A tyrosine on a helix of the NB-ARC and TPR domain protein from Lasallia pustulata lies at the heart of the site modelled here, among nonpolar and charged neighbours. The binder is a 123-residue nanobody. All structures and binding outcomes are computed predictions, not laboratory measurements.

Target sequence: MAEAEAMYRRALEGSEKAWGPEHTSTLDTVDNLGNLYNNQGKMAEAEAMYRRALEGYEKAWGPEHTSTLDTINKLGVLYADQGKMAEAEAMYRRALEGYEKAWGPR

Starting binder: QLQLVESGGGLVQAGGSLRLSCTASGFSARMGWFRQGPGKEREFVASILWVRGDTYYADSVKGRFTISRDNAKNTLYLQMNSLKSEDTAVYYCAALRLVTLGPLELEGIYDYWGKGTRVTVSS

Predicted starting complex, target first:
């Protein structure tokens, strides 16, 4: 876990310098750091990473792109784990509606 | 790790009723019931979404079974009425923390499973 964090932080710094903070390769690393922080129970750090990834994916790909919806879904889980159930419901509803629009009701 | 514990199985006469429970150790966005009858593959029974409360049933149980959840107790229920010998199976509770595109009927989308509770319907 610590070794993976160091690897992702180096990749993030490199991607930011090479392509900028909003390039999709940079955002993939941001998302991976979010996953790592979530696995470590570092919920505030995970939330910050997921929100950054969400904003970037929305700008690059739009609100209904799979990467955007997957990040929203992860925010739902994170908010539910924090007991923030109103926020969790909003995220889950948005992700579900986006998936239904892209792929049809299931 | 989310843990799921089923209860309520037993022996019941055809035409009878039985209520299954599944207690979860935490929140999940989707829960469902699957069953595996003797010599058969595990099959979908019912599922319920936390968001909106949408319910889904296999055709073979529609109208006879009712899925519900008690969010305060993190408990999933399956009310089984008008039981038939064909309902004899081990019933499994399943859960997923995400809302996902996968078909609700596919067991492969569920990450967490209970050990099952046996239901035997005698004629």
């Amino acid at each position: 876990m610590a070794e993976a964090e160091a690897m992702y932080r180096r990749a993030l710094e490199g991607s930011e310098k090479a392509w900028g903070p909003e390039h999709t390769s940079t955002l993939d690393t941001v998302d991976n750091l979010g996953n790592l922080y979530n696995n470590q129970g570092k919920m505030a750090e995970a939330e910050a990473m997921y929100r950054r990834a969400l904003e970037g994916y929305e700008k690059a790909w739009g609100p209904e792109h799979t990467s955007t919806l997957d990040t929203i879904n992860k925010l739902g889980v994170l908010y539910a784990d924090q007991g923030k159930m109103a926020e969790a419901e909003a995220m889950y509803r948005r992700a579900l509606e986006g998936y239904e629009k892209a792929w049809g009701p299931r | 790790q989310l843990q799921l514990v089923e209860s309520g199985g037993g022996l019941v006469q055809a035409g009878g009723s039985l209520r299954l429970s599944c207690t979860a150790s935490g929140f999940s966005a989707r829960m469902g019931w699957f069953r595996q009858g003797p010599g058969k593959e595990r099959e979908f029974v019912a599922s319920i979404l936390w968001v909106r409360g949408d319910t889904y049933y296999a055709d073979s149980v529609k109208g006879r079974f009712t899925i519900s959840r008690d969010n305060a107790k993190n408990t999933l229920y399956l009310q089984m009425n008008s039981l038939k010998s064909e309902d004899t199976a081990v019933y499994y509770c399943a859960a997923l923390r995400l809302v996902t595109l996968g078909p609700l009927e596919l067991e492969g989308i569920y990450d967490y499973w209970g050990k099952g509770t046996r239901v035997t319907v005698s004629s």

Numbering is sequential along each chain, not by an antibody scheme, and makes that target tyrosine Tyr92. Each variant places one binder substitution on the running best, initially the starting design.

## Variant 1

The Gly102 to Leu variant, modelled with the target, is seemingly a stronger binder and becomes the running best. Both residues only graze target Arg106, so the contacts do not explain the gain.

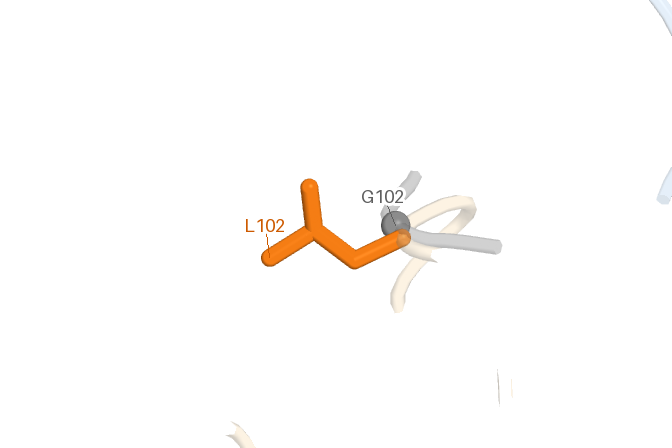
Gly102 to Leu, with the old residue gray and the new orange; target residues, blue in other close-ups, are too distant to draw. Each close-up shows one of several predicted models, with close polar atoms joined by dashes; only those that persist from model to model count as bonds in the text.

## Variant 2

Arg97 to Tyr is predicted to lower affinity sharply and is dropped. The arginine rests against target Val77, forms a salt bridge with Asp81 and makes a backbone hydrogen bond to Tyr92. The tyrosine variant cannot be placed reliably, so its contacts are unknown.

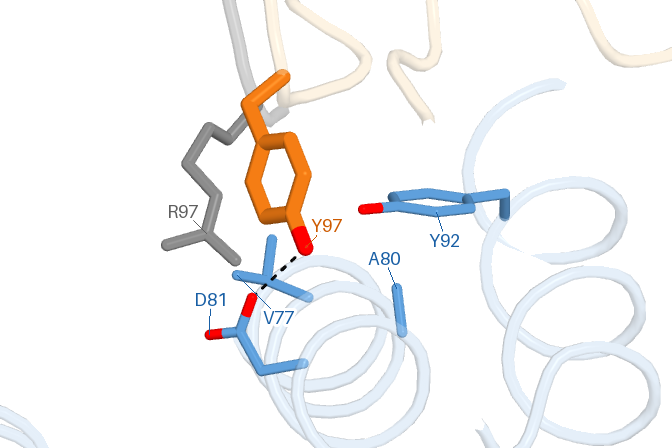
Arg97 to Tyr, with target Val77, Ala80, Asp81 and Tyr92.

## Variant 3

Arg97 to Leu leaves a weaker predicted binder, so arginine stays. Leucine preserves the contact with target Val77 and the backbone bond to Tyr92, but cannot pair with Asp81. This suggests that the positive charge matters.

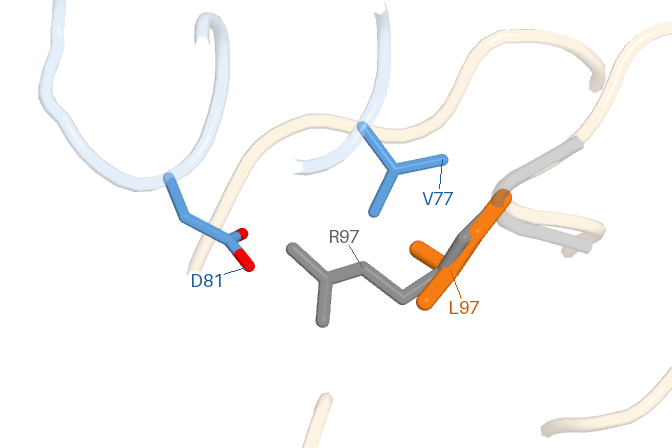
Arg97 to Leu, with target Val77 and Asp81.

## Variant 4

With Val51 to Ile, computed binding is comparable to the running best, which stands. The longer side chain still meets target Tyr92 and Arg93 and also reaches Glu89, but a backbone hydrogen bond to Arg93 disappears. The changes may offset each other.

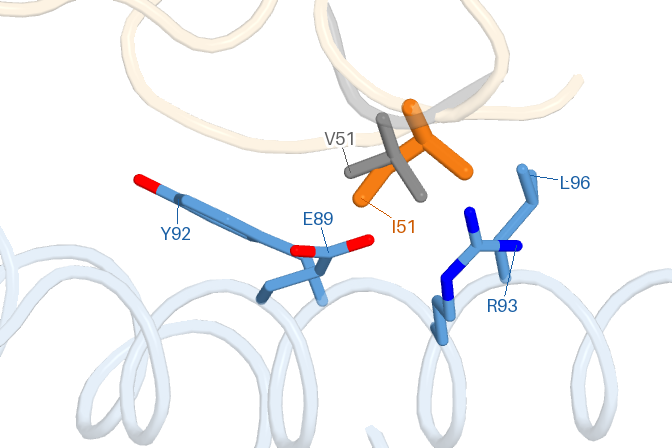
Val51 to Ile, with target Glu89, Tyr92, Arg93 and Leu96.

## Variant 5

The Val99 to His variant is modelled as a far weaker binder and is discarded. Valine nestles among target Tyr92, Ala95, Leu96 and Tyr99, with a backbone hydrogen bond to Asn73. Histidine loses Asn73 and Ala95, bonding instead to the Tyr92 backbone, and other contacts shift. A larger, polar ring probably fits this nonpolar patch poorly.

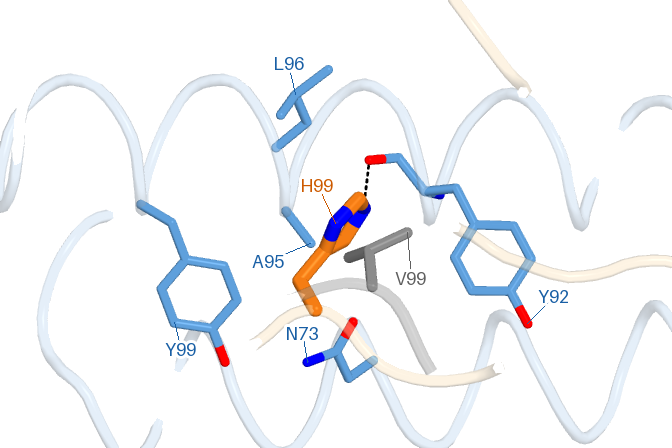
Val99 to His, with target Asn73, Tyr92, Ala95, Leu96 and Tyr99.

## Variant 6

Leu49 to Asp is predicted to enhance affinity and is carried forward. Leucine only brushes target Leu96, and aspartate has no consistent partner in this model. The benefit may be indirect: binder Val51 gains contact with target Leu96, although binder Phe27 loses target Tyr92 and binder Arg52 nears the like-charged target Arg93.

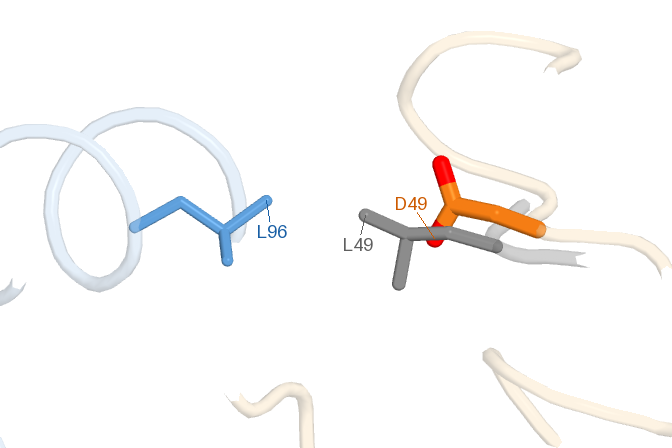
Leu49 to Asp, with target Leu96.

## Variant 7

Leu98 to Met leaves an equally good predicted binder and is not adopted. Leucine lies against target Asn73 and Val77, while the flexible methionine retains only Asn73. Losing this Val77 contact appears tolerable.

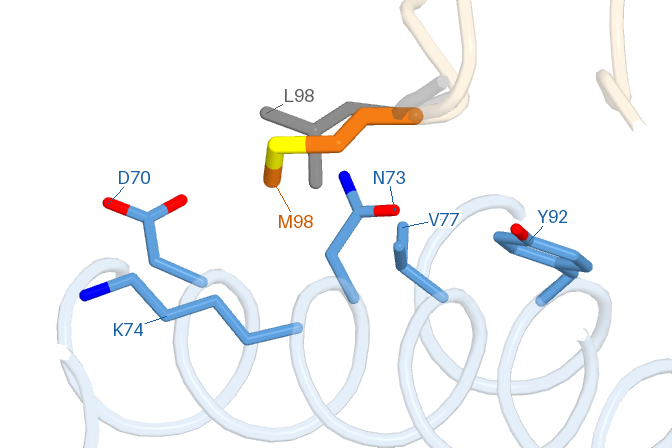
Leu98 to Met, with target Asp70, Asn73, Lys74, Val77 and Tyr92.

## Variant 8

With Val51 to Tyr, computed binding falls far below the running best, and valine stays. Tyrosine still touches target Arg93 and Leu96 but loses Tyr92 and the backbone bond to Arg93. Binder Ala29 and Arg52 also part from target Tyr92 and Leu96, respectively, suggesting that the ring is too bulky where isoleucine fits.

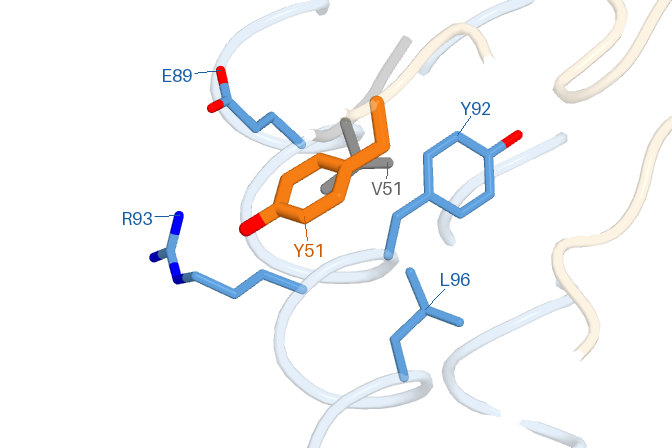
Val51 to Tyr, with target Glu89, Tyr92, Arg93 and Leu96.

## Variant 9

Arg97 to Tyr, now modelled in the binder carrying Asp49, again appears far weaker and is dropped. Arginine's contacts with target Val77, Asp81 and Tyr92 give way to an uncertain placement. Since leucine is less damaging, the ring's bulk may compound the loss of charge.

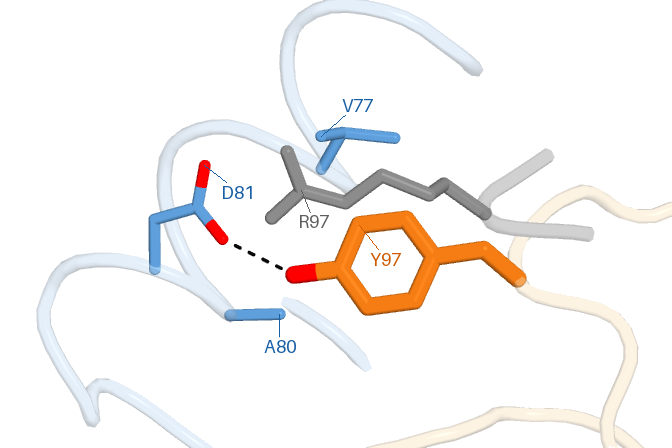
Arg97 to Tyr, with target Val77, Ala80 and Asp81.

## Variant 10

Ala29 to Leu is predicted to lower affinity greatly and is rejected. Both residues touch target Tyr92, and binder Phe27 and Val99 even gain contacts with target Tyr92 and Tyr99, respectively. The contacts do not account for the loss, though space here may be tight.

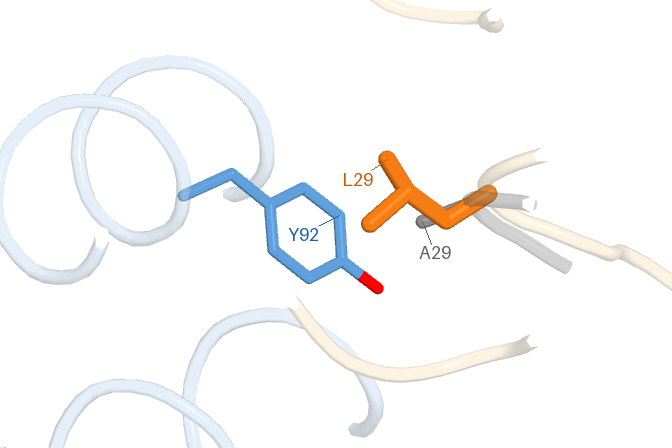
Ala29 to Leu, with target Tyr92.

## Variant 11

Thr100 to Ile leaves a weaker predicted binder, so threonine remains. Either residue only skims target Leu96, which offers no explanation. Threonine's hydroxyl may simply suit this loop position better.

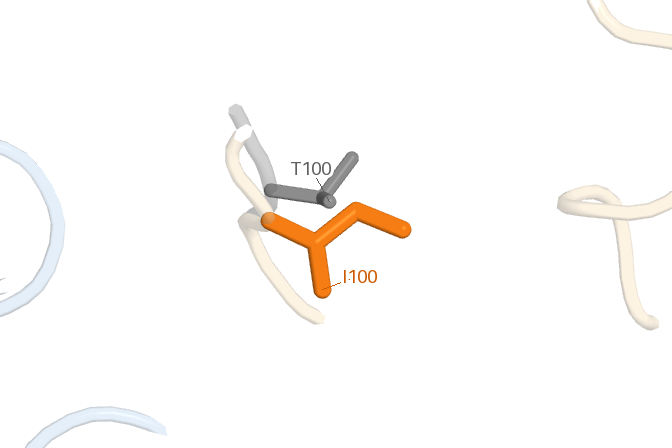
Thr100 to Ile, with no target residue near enough to draw.

## Variant 12

With Phe27 to Ile, computed binding is weaker than in the running best, which is retained. Phenylalanine spans target Ala80 and Met85, whereas isoleucine reaches only Met85, and binder Trp50 loses its own contact with that methionine. The broad ring probably covers this nonpolar surface better.

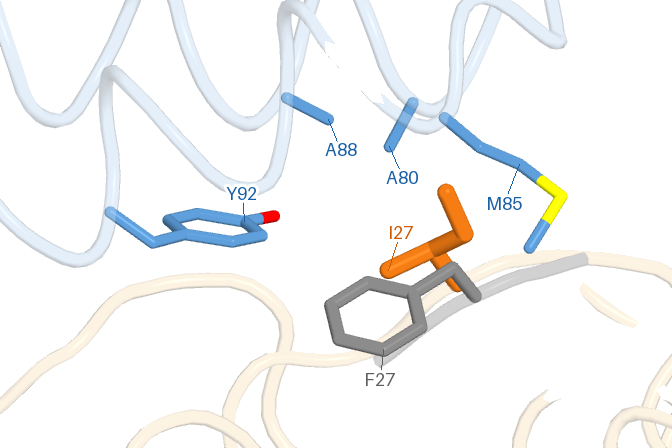
Phe27 to Ile, with the old binder overlaid on the new pose beside target Ala80, Met85, Ala88 and Tyr92.

## Variant 13

The Arg30 to Pro variant is modelled as a weaker binder and is set aside. A marginal contact with target Leu96 vanishes, and binder Ala29 loses target Tyr92, although binder Leu104 gains target Arg106. Proline's constrained backbone may displace the adjacent alanine.

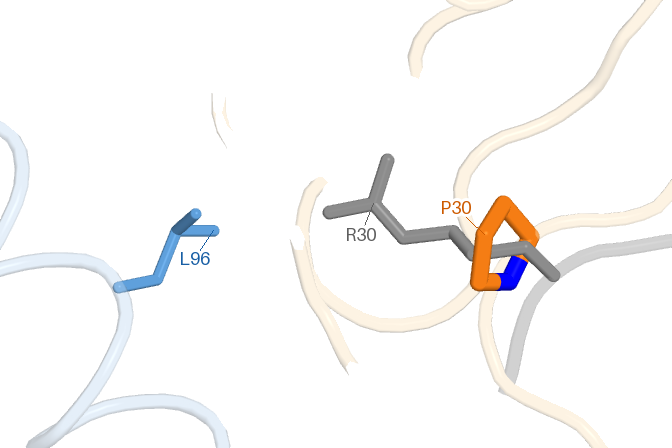
Arg30 to Pro, with target Leu96.

## Variant 14

Arg52 to Leu is predicted to preserve affinity, and the running best is unchanged. Arginine contacts target Leu96 and forms a salt bridge with Glu100, but sits near the positive Arg93. Leucine merely grazes that target arginine, so relief from repulsion may balance the lost attraction.

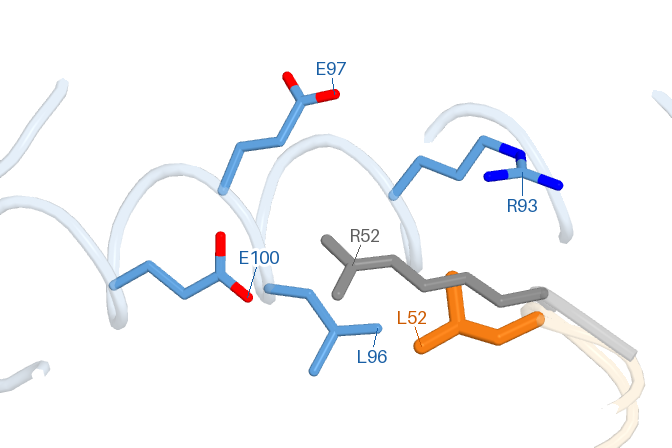
Arg52 to Leu, with target Arg93, Leu96, Glu97 and Glu100.

## Variant 15

Arg30 to Leu yields a stronger predicted binder, which becomes the running best. Arginine's faint contact with target Leu96 has no lasting replacement, but binder Arg52 no longer sits close to target Arg93. Leucine may reduce repulsion indirectly, without proline's backbone constraint.

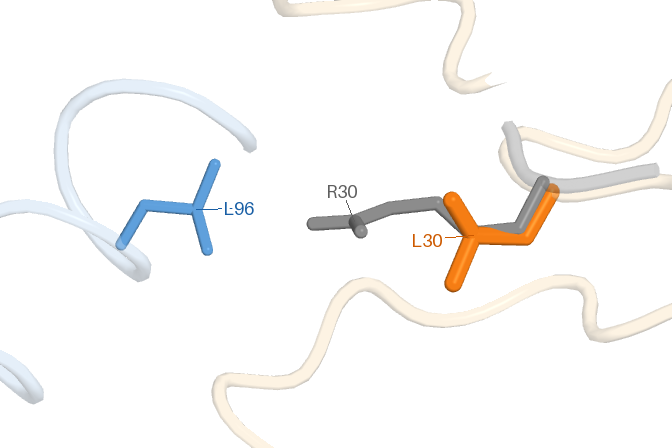
Arg30 to Leu, with target Leu96.

## Variant 16

With Leu104 to Pro, computed binding is comparable to the running best, and leucine is kept. Leucine leans on target Arg106, in a loop, while proline makes no persistent contact. That interaction seems to contribute little.

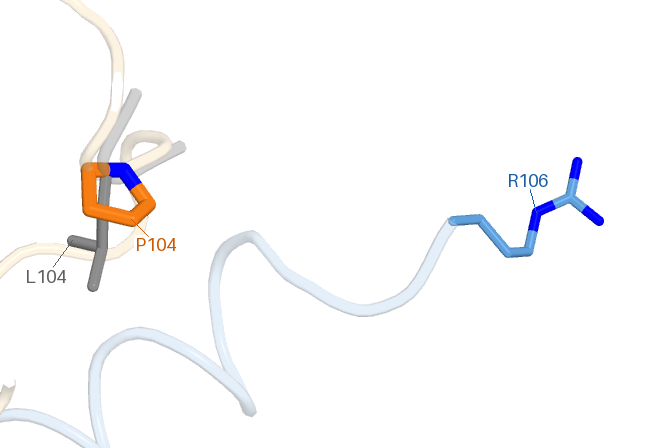
Leu104 to Pro, with target Arg106.

## Variant 17

The Leu98 to Val variant is modelled as a weaker binder and is dropped. Leucine now touches target Asn73, Lys74 and Val77, while valine reaches only Asn73. The tolerated methionine also touches only Asn73, in an earlier background, so valine's short, branched shape may matter beyond the lost contacts.

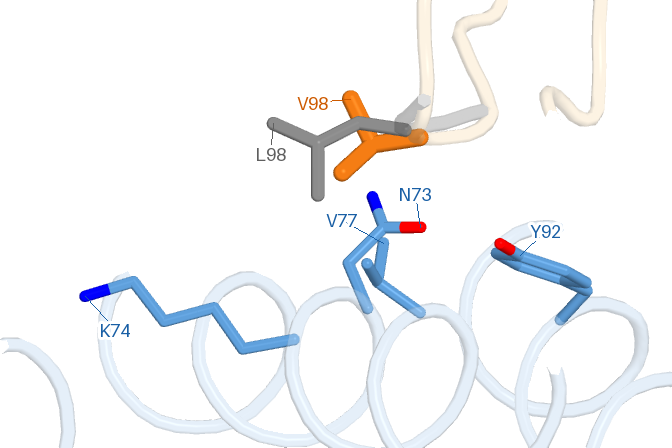
Leu98 to Val, with target Asn73, Lys74, Val77 and Tyr92.

## Variant 18

Arg52 to Phe is predicted to lower affinity and is not kept. The ring retains target Leu96 and adds Arg93, but gives up the salt bridge to Glu100. Leucine loses that bridge without evident cost, so aromatic bulk or the changed background may be responsible.

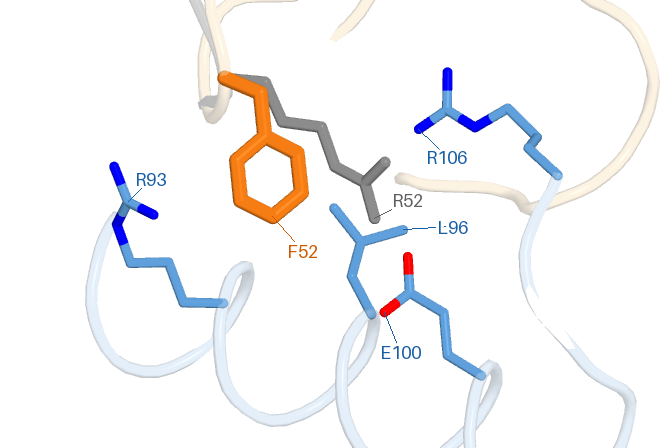
Arg52 to Phe, with target Arg93, Leu96, Glu100 and Arg106.

## Overall result

The best design combines Arg30 to Leu, Leu49 to Asp and Gly102 to Leu. Its predicted binding is far better than the starting design's, with moderate confidence in the modelled interface. Here binder Asp49 forms a salt bridge with target Arg106, a contact absent when the substitution first enters.

Final binder: QLQLVESGGGLVQAGGSLRLSCTASGFSALMGWFRQGPGKEREFVASIDWVRGDTYYADSVKGRFTISRDNAKNTLYLQMNSLKSEDTAVYYCAALRLVTLLPLELEGIYDYWGKGTRVTVSS

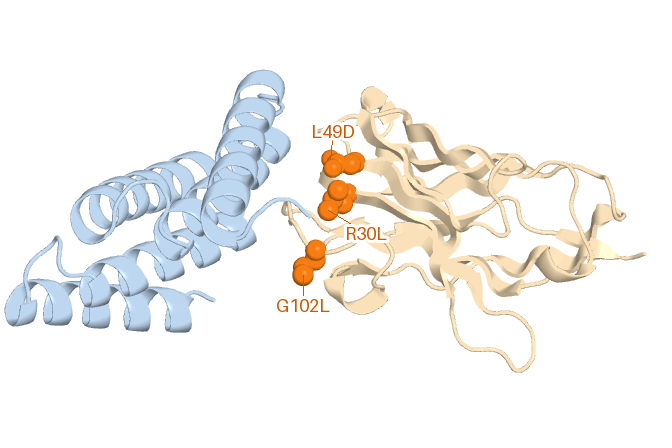
The final complex, with the target pale blue, the binder pale orange and the substituted side chains as orange spheres.

## What the predictions favor

The predictions favor a close nonpolar fit around target Tyr92 and Leu96. On the binder, this means a small Ala29, valine or isoleucine at 51, and a compact Val99. Binder Phe27 and the untested Trp50 provide aromatic cover for target Met85. Binder Arg97 supplies a positive partner for target Asp81, and leucine or methionine at binder position 98 meets target Asn73.

At the binder's periphery, Leu30, Asp49 and Leu102 are favored despite little direct contact, and threonine is preferred to isoleucine at 100. Position 52 accepts arginine or leucine, and 104 leucine or proline. The models argue against bulky replacements at 29, 51 and 99, uncharged residues at 97, smaller branched side chains at 27 and 98, proline at 30 and phenylalanine at 52.